Researcher: The site on this acyl carrier protein from Betaproteobacteria mixes exposed hydrophobic side chains with many acidic ones. An antibody Fv has to cover the greasy surface without stranding the nearby charges away from water.

The target is: MDILTVIRDFLHDRLEIDPATIQPETTLAELQIDSLMLVELIFECEDKFHVTFERDTPAPKNIGELVVIVEEFIAESKKTEQT

The starting Fv is: VH: QVQLVQSGAEVKKPGASVKVSCKASGYNVTKRLIHWVRQAPGQGLEYMGWISPKRGRTNYAQKFQGRVTMTRDTSISTVYMEVRRLRSDDTAVYYCATNSGYKRVWGQGTLVTVSS VL: DIVMTQSPSSLSASVGDRVTITCRASQNIDKNLHWYQHEPGKAPKLLIYAASNLAGGVTSRFSGSGSGTDFTLTISTLQPEDFATYYCLQLYSISLTFGGGTKVDIK

The two are predicted to dock like this:
């Protein structure tokens, strides 16, 4: 499942944001995403990718940074499962 | 349509606990945070914290750390907020809330009166 | 927690007046601030989100401005139905905080 697609679907479904306007360079500020909307989005990613965000991370500035954060946690989860 | 329905009013004595319920309908309760806000008579709105019902994760406002516990039963689409060691200044209307878009949907409120 | 200082605590104004309410954050919160209207006995109503965006169904008489630490809610032409208490809410931290409120009385 594509991480960017999950984020676009979430933002469209929850906040009525046009998916076409959501690109890696799109900032969270441009989308008017506050800290609690970000928490809900992160939890949606945890559910879709079967991961747990085990530590606090700096808030991403844009969608591309969020994608990288999710990729890193997916990779960390796979290492844990292999042990 | 998203709706939150809260339990009825309660009268408690100082030192007791109160547990208010908030039942969600019109959406999957595991997908959104439930927030708790209160308003004491003649006072402003006061944020208490949130619960994420799927895994039961919580964040409590600093003022309420150690006295408030939020829990859930997702099988009945319900979250709970408990205040322990009640004082007279805990008398307030307690609201649960969730988001629908940028709009916040509120429960009807639960009056908790703490008096001897 | 981030402290939100709202002023004035109350005001009286006539229908047609321009009303300005301010909110100051104890730290930089960028534009992570909402304005709510609250009437006793009703749930709070969102007016402005993200400092300056008008919520759906809210009259354009309401406007918000500011970024960082200083924020303003303006009612351009006060109407009888605007009698209420107004609150700012910061959403920069996951531990949200309200301002103390501003009660607007109509003369």
């Amino acid at each position: 499942m594509d991480i960017l697609t999950v984020i676009r679907d979430f933002l469209h479904d929850r906040l009525e944001i046009d998916p076409a306007t959501i690109q890696p360079e799109t900032t969270l500020a441009e989308l008017q995403i506050d800290s609690l909307m970000l928490v809900e989005l992160i939890f949606e990613c945890e559910d879709k990718f079967h991961v747990t965000f085990e530590r606090d991370t700096p808030a991403p500035k844009n969608i591309g940074e969020l994608v990288v954060i999710v990729e890193e946690f997916i990779a960390e989860s796979k290492k844990t499962e292999q042990t | 349509q998203v709706q939150l329905v809260q339990s009825g009013a309660e009268v408690k004595k100082p030192g007791a606990s109160v547990k208010v319920s908030c039942k969600a309908s019109g959406y999957n309760v595991t997908k959104r945070l439930i927030h708790w806000v209160r308003q004491a008579p003649g006072q402003g709105l006061e944020y208490m914290g949130w619960i994420s019902p799927k895994r039961g994760r919580t964040n409590y406002a600093q003022k309420f750390q150690g006295r408030v516990t939020m829990t859930r039963d997702t099988s009945i689409s319900t979250v709970y907020m408990e205040v322990r060691r009640l004082r007279s200044d805990d008398t307030a209307v307690y609201y649960c809330a969730t988001n629908s878009g940028y709009k916040r949907v509120w429960g009807q409120g639960t009056l908790v009166t703490v008096s001897s | 927690d981030i402290v939100m200082t709202q002023s004035p605590s109350s005001l009286s104004a006539s229908v047609g007046d321009r009303v300005t309410i301010t909110c100051r954050a104890s730290q930089n919160i960028d534009k992570n601030l909402h304005w709510y209207q609250h009437e006793p006995g009703k749930a709070p109503k969102l007016l402005i989100y993200a400092a300056s965006n008008l919520a759906g169904g809210v009259t354009s008489r309401f406007s918000g401005s500011g970024s960082g630490t200083d924020f303003t809610l303006t009612i351009s032409t006060l109407q009888p139905e605007d009698f209420a208490t107004y609150y700012c809410l910061q959403l920069y931290s996951i531990s949200l905080t309200f301002g103390g409120g501003t009660k607007v009385d109509i003369k």

Modeller: All the structures and binding outcomes here come from computation, and none is a measurement. Binder residues carry HC for the heavy chain or LC for the light chain, and unprefixed residues belong to the target. Numbering runs sequentially along each chain, with no antibody scheme. Each trial is built on and compared with the best design so far, called the reference.

Researcher: What does HC R32K/N99R do, in the first and third heavy-chain loops?

Modeller: It is predicted to stabilize the complex and becomes the reference. HC R32 sits near the like-charged R14, whereas HC K32 only grazes R14 and E40. HC N99 has no steady partner, but HC R99 forms a salt bridge with D34 and rests against M37. Either reduced repulsion or the new ion pair could account for the gain.

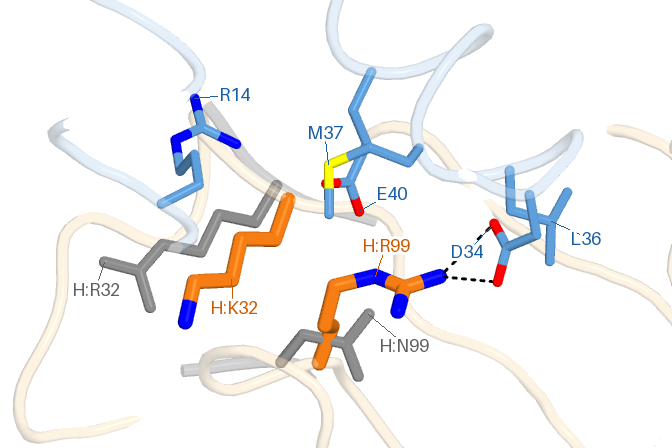
HC R32K/N99R near R14, D34, M37 and E40, with old side chains gray, new ones orange and target residues blue. Each close-up shows one of several predicted models, with close polar atoms joined by dashes; the text follows the consensus of the predictions, so the two can differ.

Researcher: And HC L33H/R99M?

Modeller: Predicted binding is weaker, so the reference stays. HC L33 lies across L36, V39, E40 and F43. Histidine keeps the backbone hydrogen bond to E40 but loses L36 and V39. HC M99 gives up the D34 salt bridge, and HC Y102 loses L31 and Q32. New contacts from HC K31 to D13 and R14 apparently do not compensate.

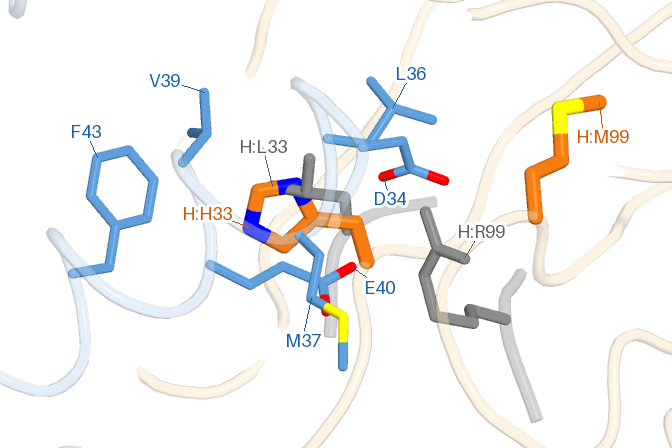
HC L33H/R99M with target D34, L36, V39, E40 and F43.

Researcher: What about the framework edit LC Y49L?

Modeller: The modelled interaction gets stronger, and this edit is carried forward. Both tyrosine and leucine lie against Q32, so the contacts do not explain the difference. The smaller side chain may simply fit there more easily.

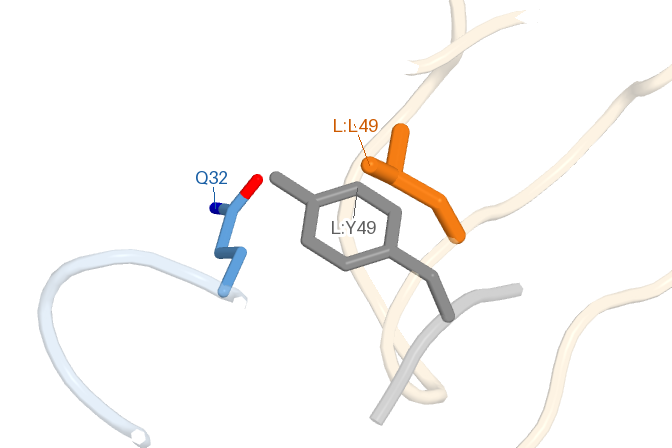
LC Y49L beside target Q32.

Researcher: How does HC S52H fare, in the second heavy-chain loop?

Modeller: It is predicted to be harmless, with no gain, and is not kept. Histidine touches F43 as serine does, while HC L33 loses contact with V39. There seems to be room for a ring, but no reward for one.

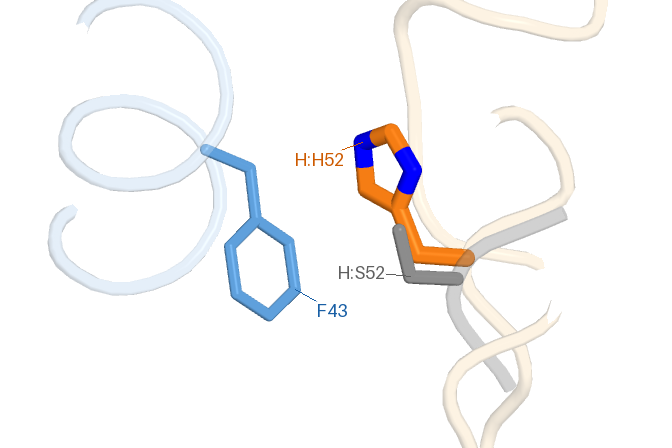
HC S52H beside target F43.

Researcher: Suppose it comes paired, as HC S52H/LC S93T?

Modeller: Predicted binding stays about level, and the reference stands. The F43 contact remains, and LC T93 retains the hydrogen bond to S35, which uses the binder's backbone. Elsewhere, HC K32 settles against E40, while the HC K54 salt bridge to D47 and the LC N53 hydrogen bond to Q32 disappear.

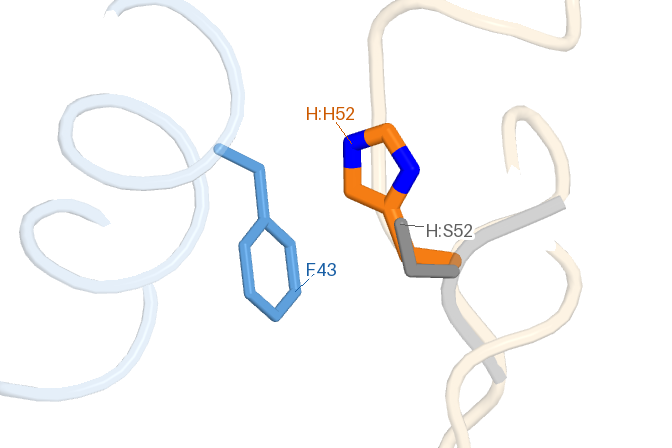
The HC S52H edit of this pair, with target F43.

Researcher: What happens with LC S93T/I94V, in the third light-chain loop?

Modeller: The pair is computed to be neutral and is left behind. The backbone bond to S35 persists, and valine reaches L36 as isoleucine does. These conservative swaps appear to preserve what the loop offers.

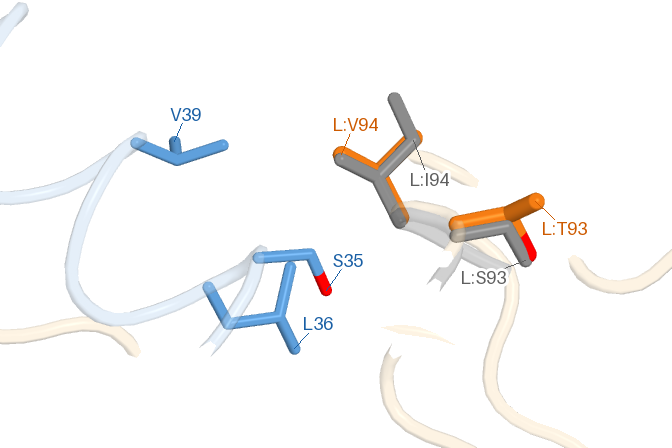
LC S93T/I94V with target S35, L36 and V39.

Researcher: And HC K31R/H35Q, in the first heavy-chain loop?

Modeller: This is computed to be favorable, and both edits join the reference. HC R31 trades lysine's salt bridge with E44 for one with D13. It keeps the backbone hydrogen bond to R14, although its charge now lies near that arginine. HC Q35 touches L36 as histidine does, and LC A50 gains contact with Q32. This trial alone cannot say which edit matters.

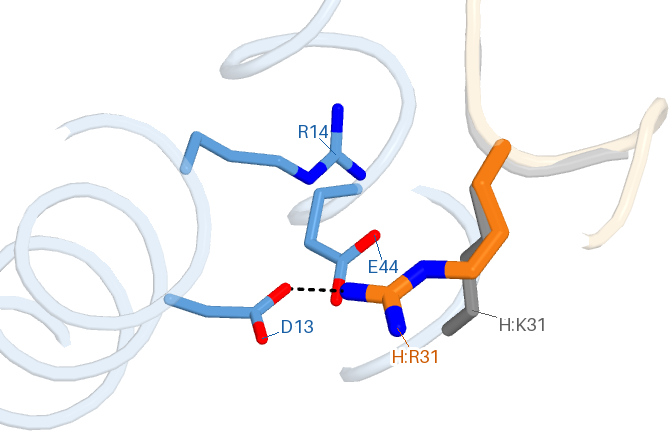
HC K31R among target D13, R14 and E44.

Researcher: What does LC L91T change?

Modeller: The modelled interaction is essentially unchanged, so leucine stays. Threonine still lies against D34 and keeps both backbone hydrogen bonds to S35, which need no particular side chain. LC A50 and LC N53 stop packing against Q32, at no evident cost.

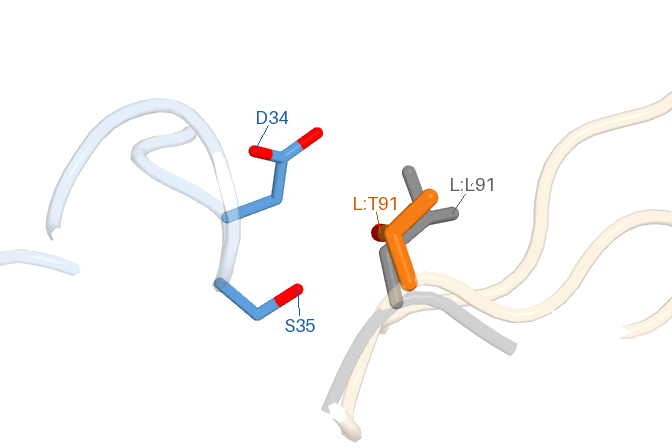
LC L91T with target D34 and S35.

Researcher: How about HC S52G/LC L91F?

Modeller: It is predicted to destabilize the complex greatly and is dropped. Glycine all but loses F43, while phenylalanine keeps the D34 and S35 contacts and adds I33. HC P53 and HC K54 find new partners, but HC R55 loses its D47 salt bridge and LC L49 leaves Q32. A loosened heavy-chain loop or crowding by the aromatic ring could be responsible.

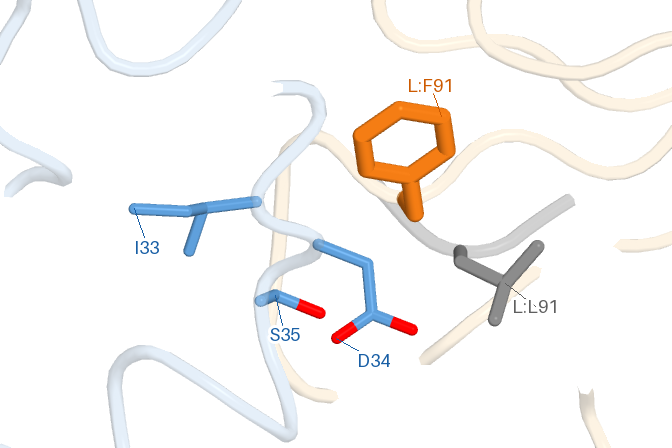
LC L91F with target I33, D34 and S35.

Researcher: What comes of HC K54D/Y102W?

Modeller: Predicted binding is weaker, and neither edit is kept. HC K54 pairs with D47, whereas aspartate, matching that residue's charge, has no steady contact. HC Y102 touches L15 and Q32 and hydrogen-bonds to the L31 backbone. Tryptophan bonds to the L15 backbone instead and adds I17 and M37, while LC L49 and LC N53 stop packing against Q32. The charge reversal is a plausible cause, though it is not isolated.

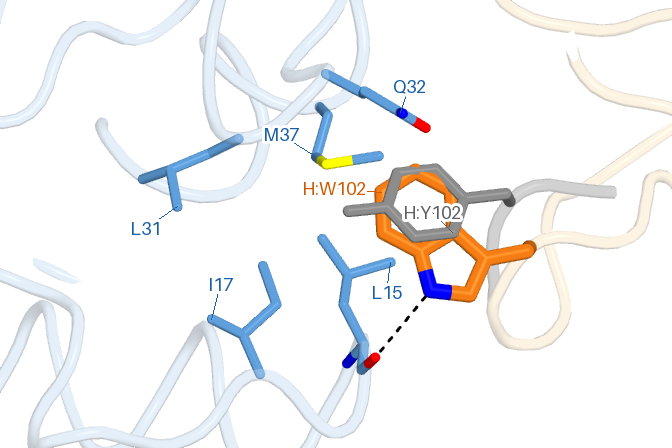
HC Y102W among target L15, I17, L31, Q32 and M37.

Researcher: And HC W50L/G101R?

Modeller: The modelled interaction gets much weaker, so the reference holds. The broad ring of HC W50 covers L36, V39 and F43, while leucine scarcely reaches L36. LC L96 loses L36 too. HC R101 gains a salt bridge with E16, HC R99 switches from D34 to E40, and HC R104 takes over D34. The new ion pairs probably cannot replace the lost hydrophobic cover, though the added arginine may carry its own cost.

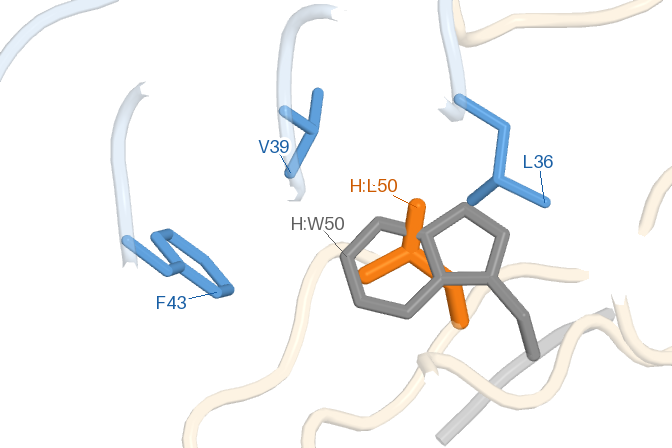
HC W50L facing target L36, V39 and F43.

Researcher: What is the result of HC R57W/LC L91Y?

Modeller: That pair is computed to be highly unfavorable and is discarded. HC R57 both leans on F43 and pairs with E46. Tryptophan touches F43 and the target's own R55 but cannot form the salt bridge. LC Y91 loses the backbone-to-backbone bond with S35, HC W50 comes off V39 and F43, and HC R55 loses D47. Either bulky ring might be displacing its neighbors.

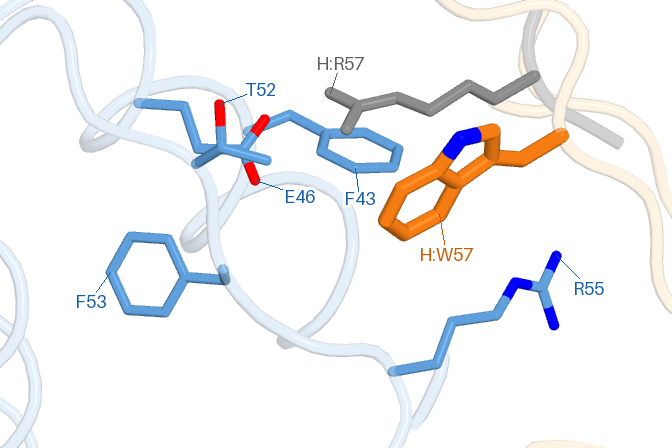
HC R57W with target F43, E46, T52, F53 and R55.

Researcher: Where does HC R55L/R99E lead?

Modeller: To far weaker predicted binding, so both arginines stay. HC R55 bridges to E46 and D47 and hydrogen-bonds to T52, while leucine offers only contact with F43. HC E99 puts a negative charge near D34 in place of a salt bridge, and HC Y102 loses L15, L31 and Q32. Both edits remove positive charge facing an acidic surface, so both may contribute.

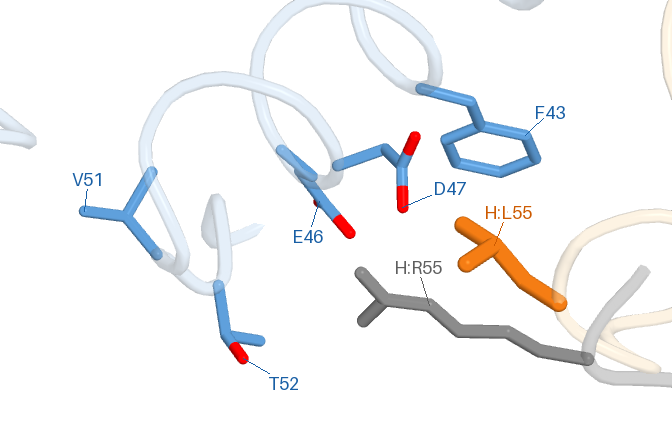
HC R55L with target F43, E46, D47 and T52.

Researcher: What about HC L33M/G101S?

Modeller: It is predicted to be harmful and is not adopted. Methionine keeps all of leucine's partners, and serine, like glycine, only skims the target, so the contacts leave this unexplained. Ordering a flexible methionine or altering the loop's backbone might carry a cost.

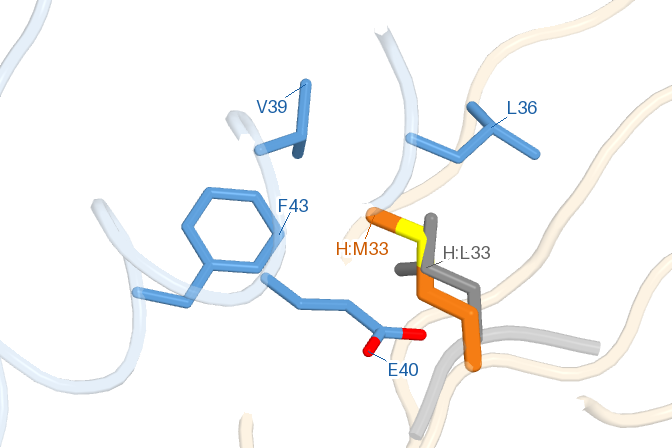
HC L33M with target L36, V39, E40 and F43.

Researcher: And HC G101L on its own?

Modeller: Predicted binding hardly moves, and glycine remains. Leucine adds contact with L15 and E16, while HC R99 swaps D34 for E40. Glycine is evidently not essential here, which hints that HC W50L and HC L33M drive the losses in their pairs, although arginine and serine may behave differently from leucine.

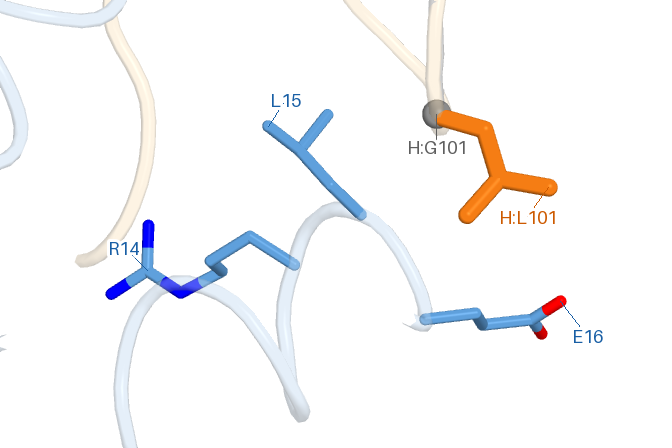
HC G101L near target R14, L15 and E16.

Researcher: How does HC R31Q/S52E come out?

Modeller: It is computed to be neither favorable nor unfavorable, leaving the reference in place. Glutamine loses the D13 salt bridge but also the like-charge approach to R14, and it keeps the backbone bond. Those effects may cancel. HC E52 still touches F43, and HC R55 gains packing against E46.

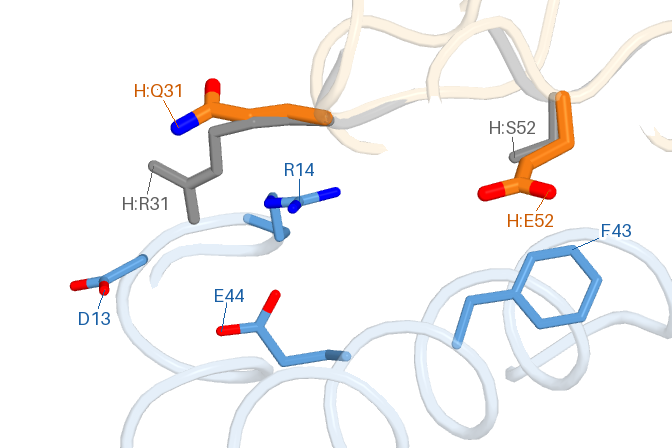
HC R31Q/S52E with target D13, R14, F43 and E44.

Researcher: What if lysine returns, with HC R31K?

Modeller: The modelled interaction is about as strong as before, so arginine is retained. The salt bridge moves from D13 back to E44, and the backbone bond to R14 persists. Since HC Q35 is still present, the earlier gain from HC K31R/H35Q probably comes from HC H35Q, although its unchanged L36 contact does not show why.

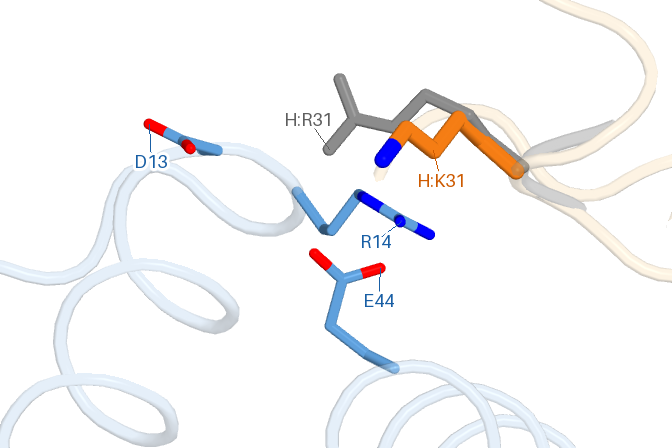
HC R31K among target D13, R14 and E44.

Researcher: And LC A50E/L91S?

Modeller: It is predicted to leave stability much the same and is not taken up. LC S91 keeps the S35 bonds and adds a hydrogen bond to D34. LC E50 still touches Q32 but brings negative charge near D34, and LC N53 loses Q32. The gain and the penalties may offset each other.

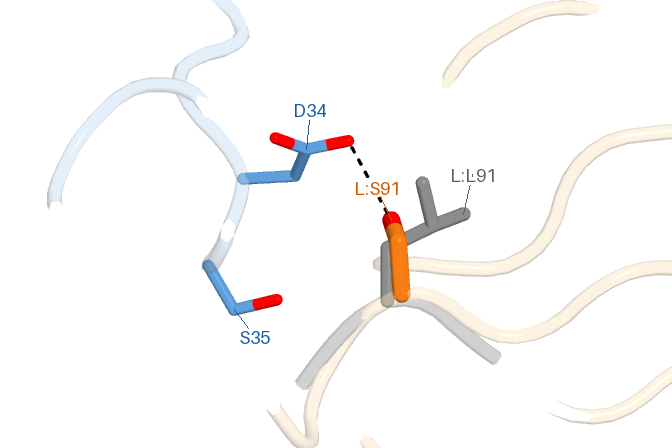
LC L91S with target D34 and S35.

Researcher: Which design is best overall?

Modeller: The one carrying HC K31R/R32K/H35Q/N99R and LC Y49L. Its predicted binding is much stronger than that of the starting Fv, and its interface is modelled with confidence.

Its sequence is: VH: QVQLVQSGAEVKKPGASVKVSCKASGYNVTRKLIQWVRQAPGQGLEYMGWISPKRGRTNYAQKFQGRVTMTRDTSISTVYMEVRRLRSDDTAVYYCATRSGYKRVWGQGTLVTVSS VL: DIVMTQSPSSLSASVGDRVTITCRASQNIDKNLHWYQHEPGKAPKLLILAASNLAGGVTSRFSGSGSGTDFTLTISTLQPEDFATYYCLQLYSISLTFGGGTKVDIK

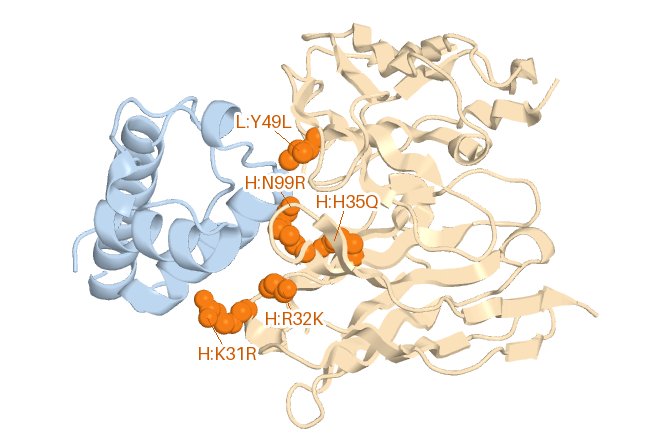
The whole final complex, with the target pale blue, the binder pale orange and side chains that differ from the start as orange spheres.

Researcher: So what does this target want from a binder?

Modeller: The predictions favor a hydrophobic center bordered by positive charge. HC L33 and HC W50 supply a branched aliphatic chain and a broad ring over L36, V39 and F43, supported by LC I94 and LC L96. Around them, HC K54, HC R55 and HC R57 meet E46 and D47, HC R99 meets D34, and HC Y102 reaches L15, L31 and Q32. The heavy-chain positions among these change only in paired edits, so their individual weights are uncertain.

The predictions also favor leucine at LC 49 and probably glutamine at HC 35. Positions that hydrogen-bond through their backbone are more permissive: HC 31 accepts lysine, arginine or glutamine, LC 91 accepts leucine, threonine or serine, and LC 93 accepts serine or threonine.

They argue against shrinking HC W50, replacing HC L33 with histidine or methionine, and removing or reversing the positive charges facing D34, E46 and D47. Aromatic rings at LC 91 and glycine at HC 52 are also suspect, since they appear only in pairs with much weaker predicted binding. Extra contacts at the edge do not appear to make up for disturbing the hydrophobic center or its charged border.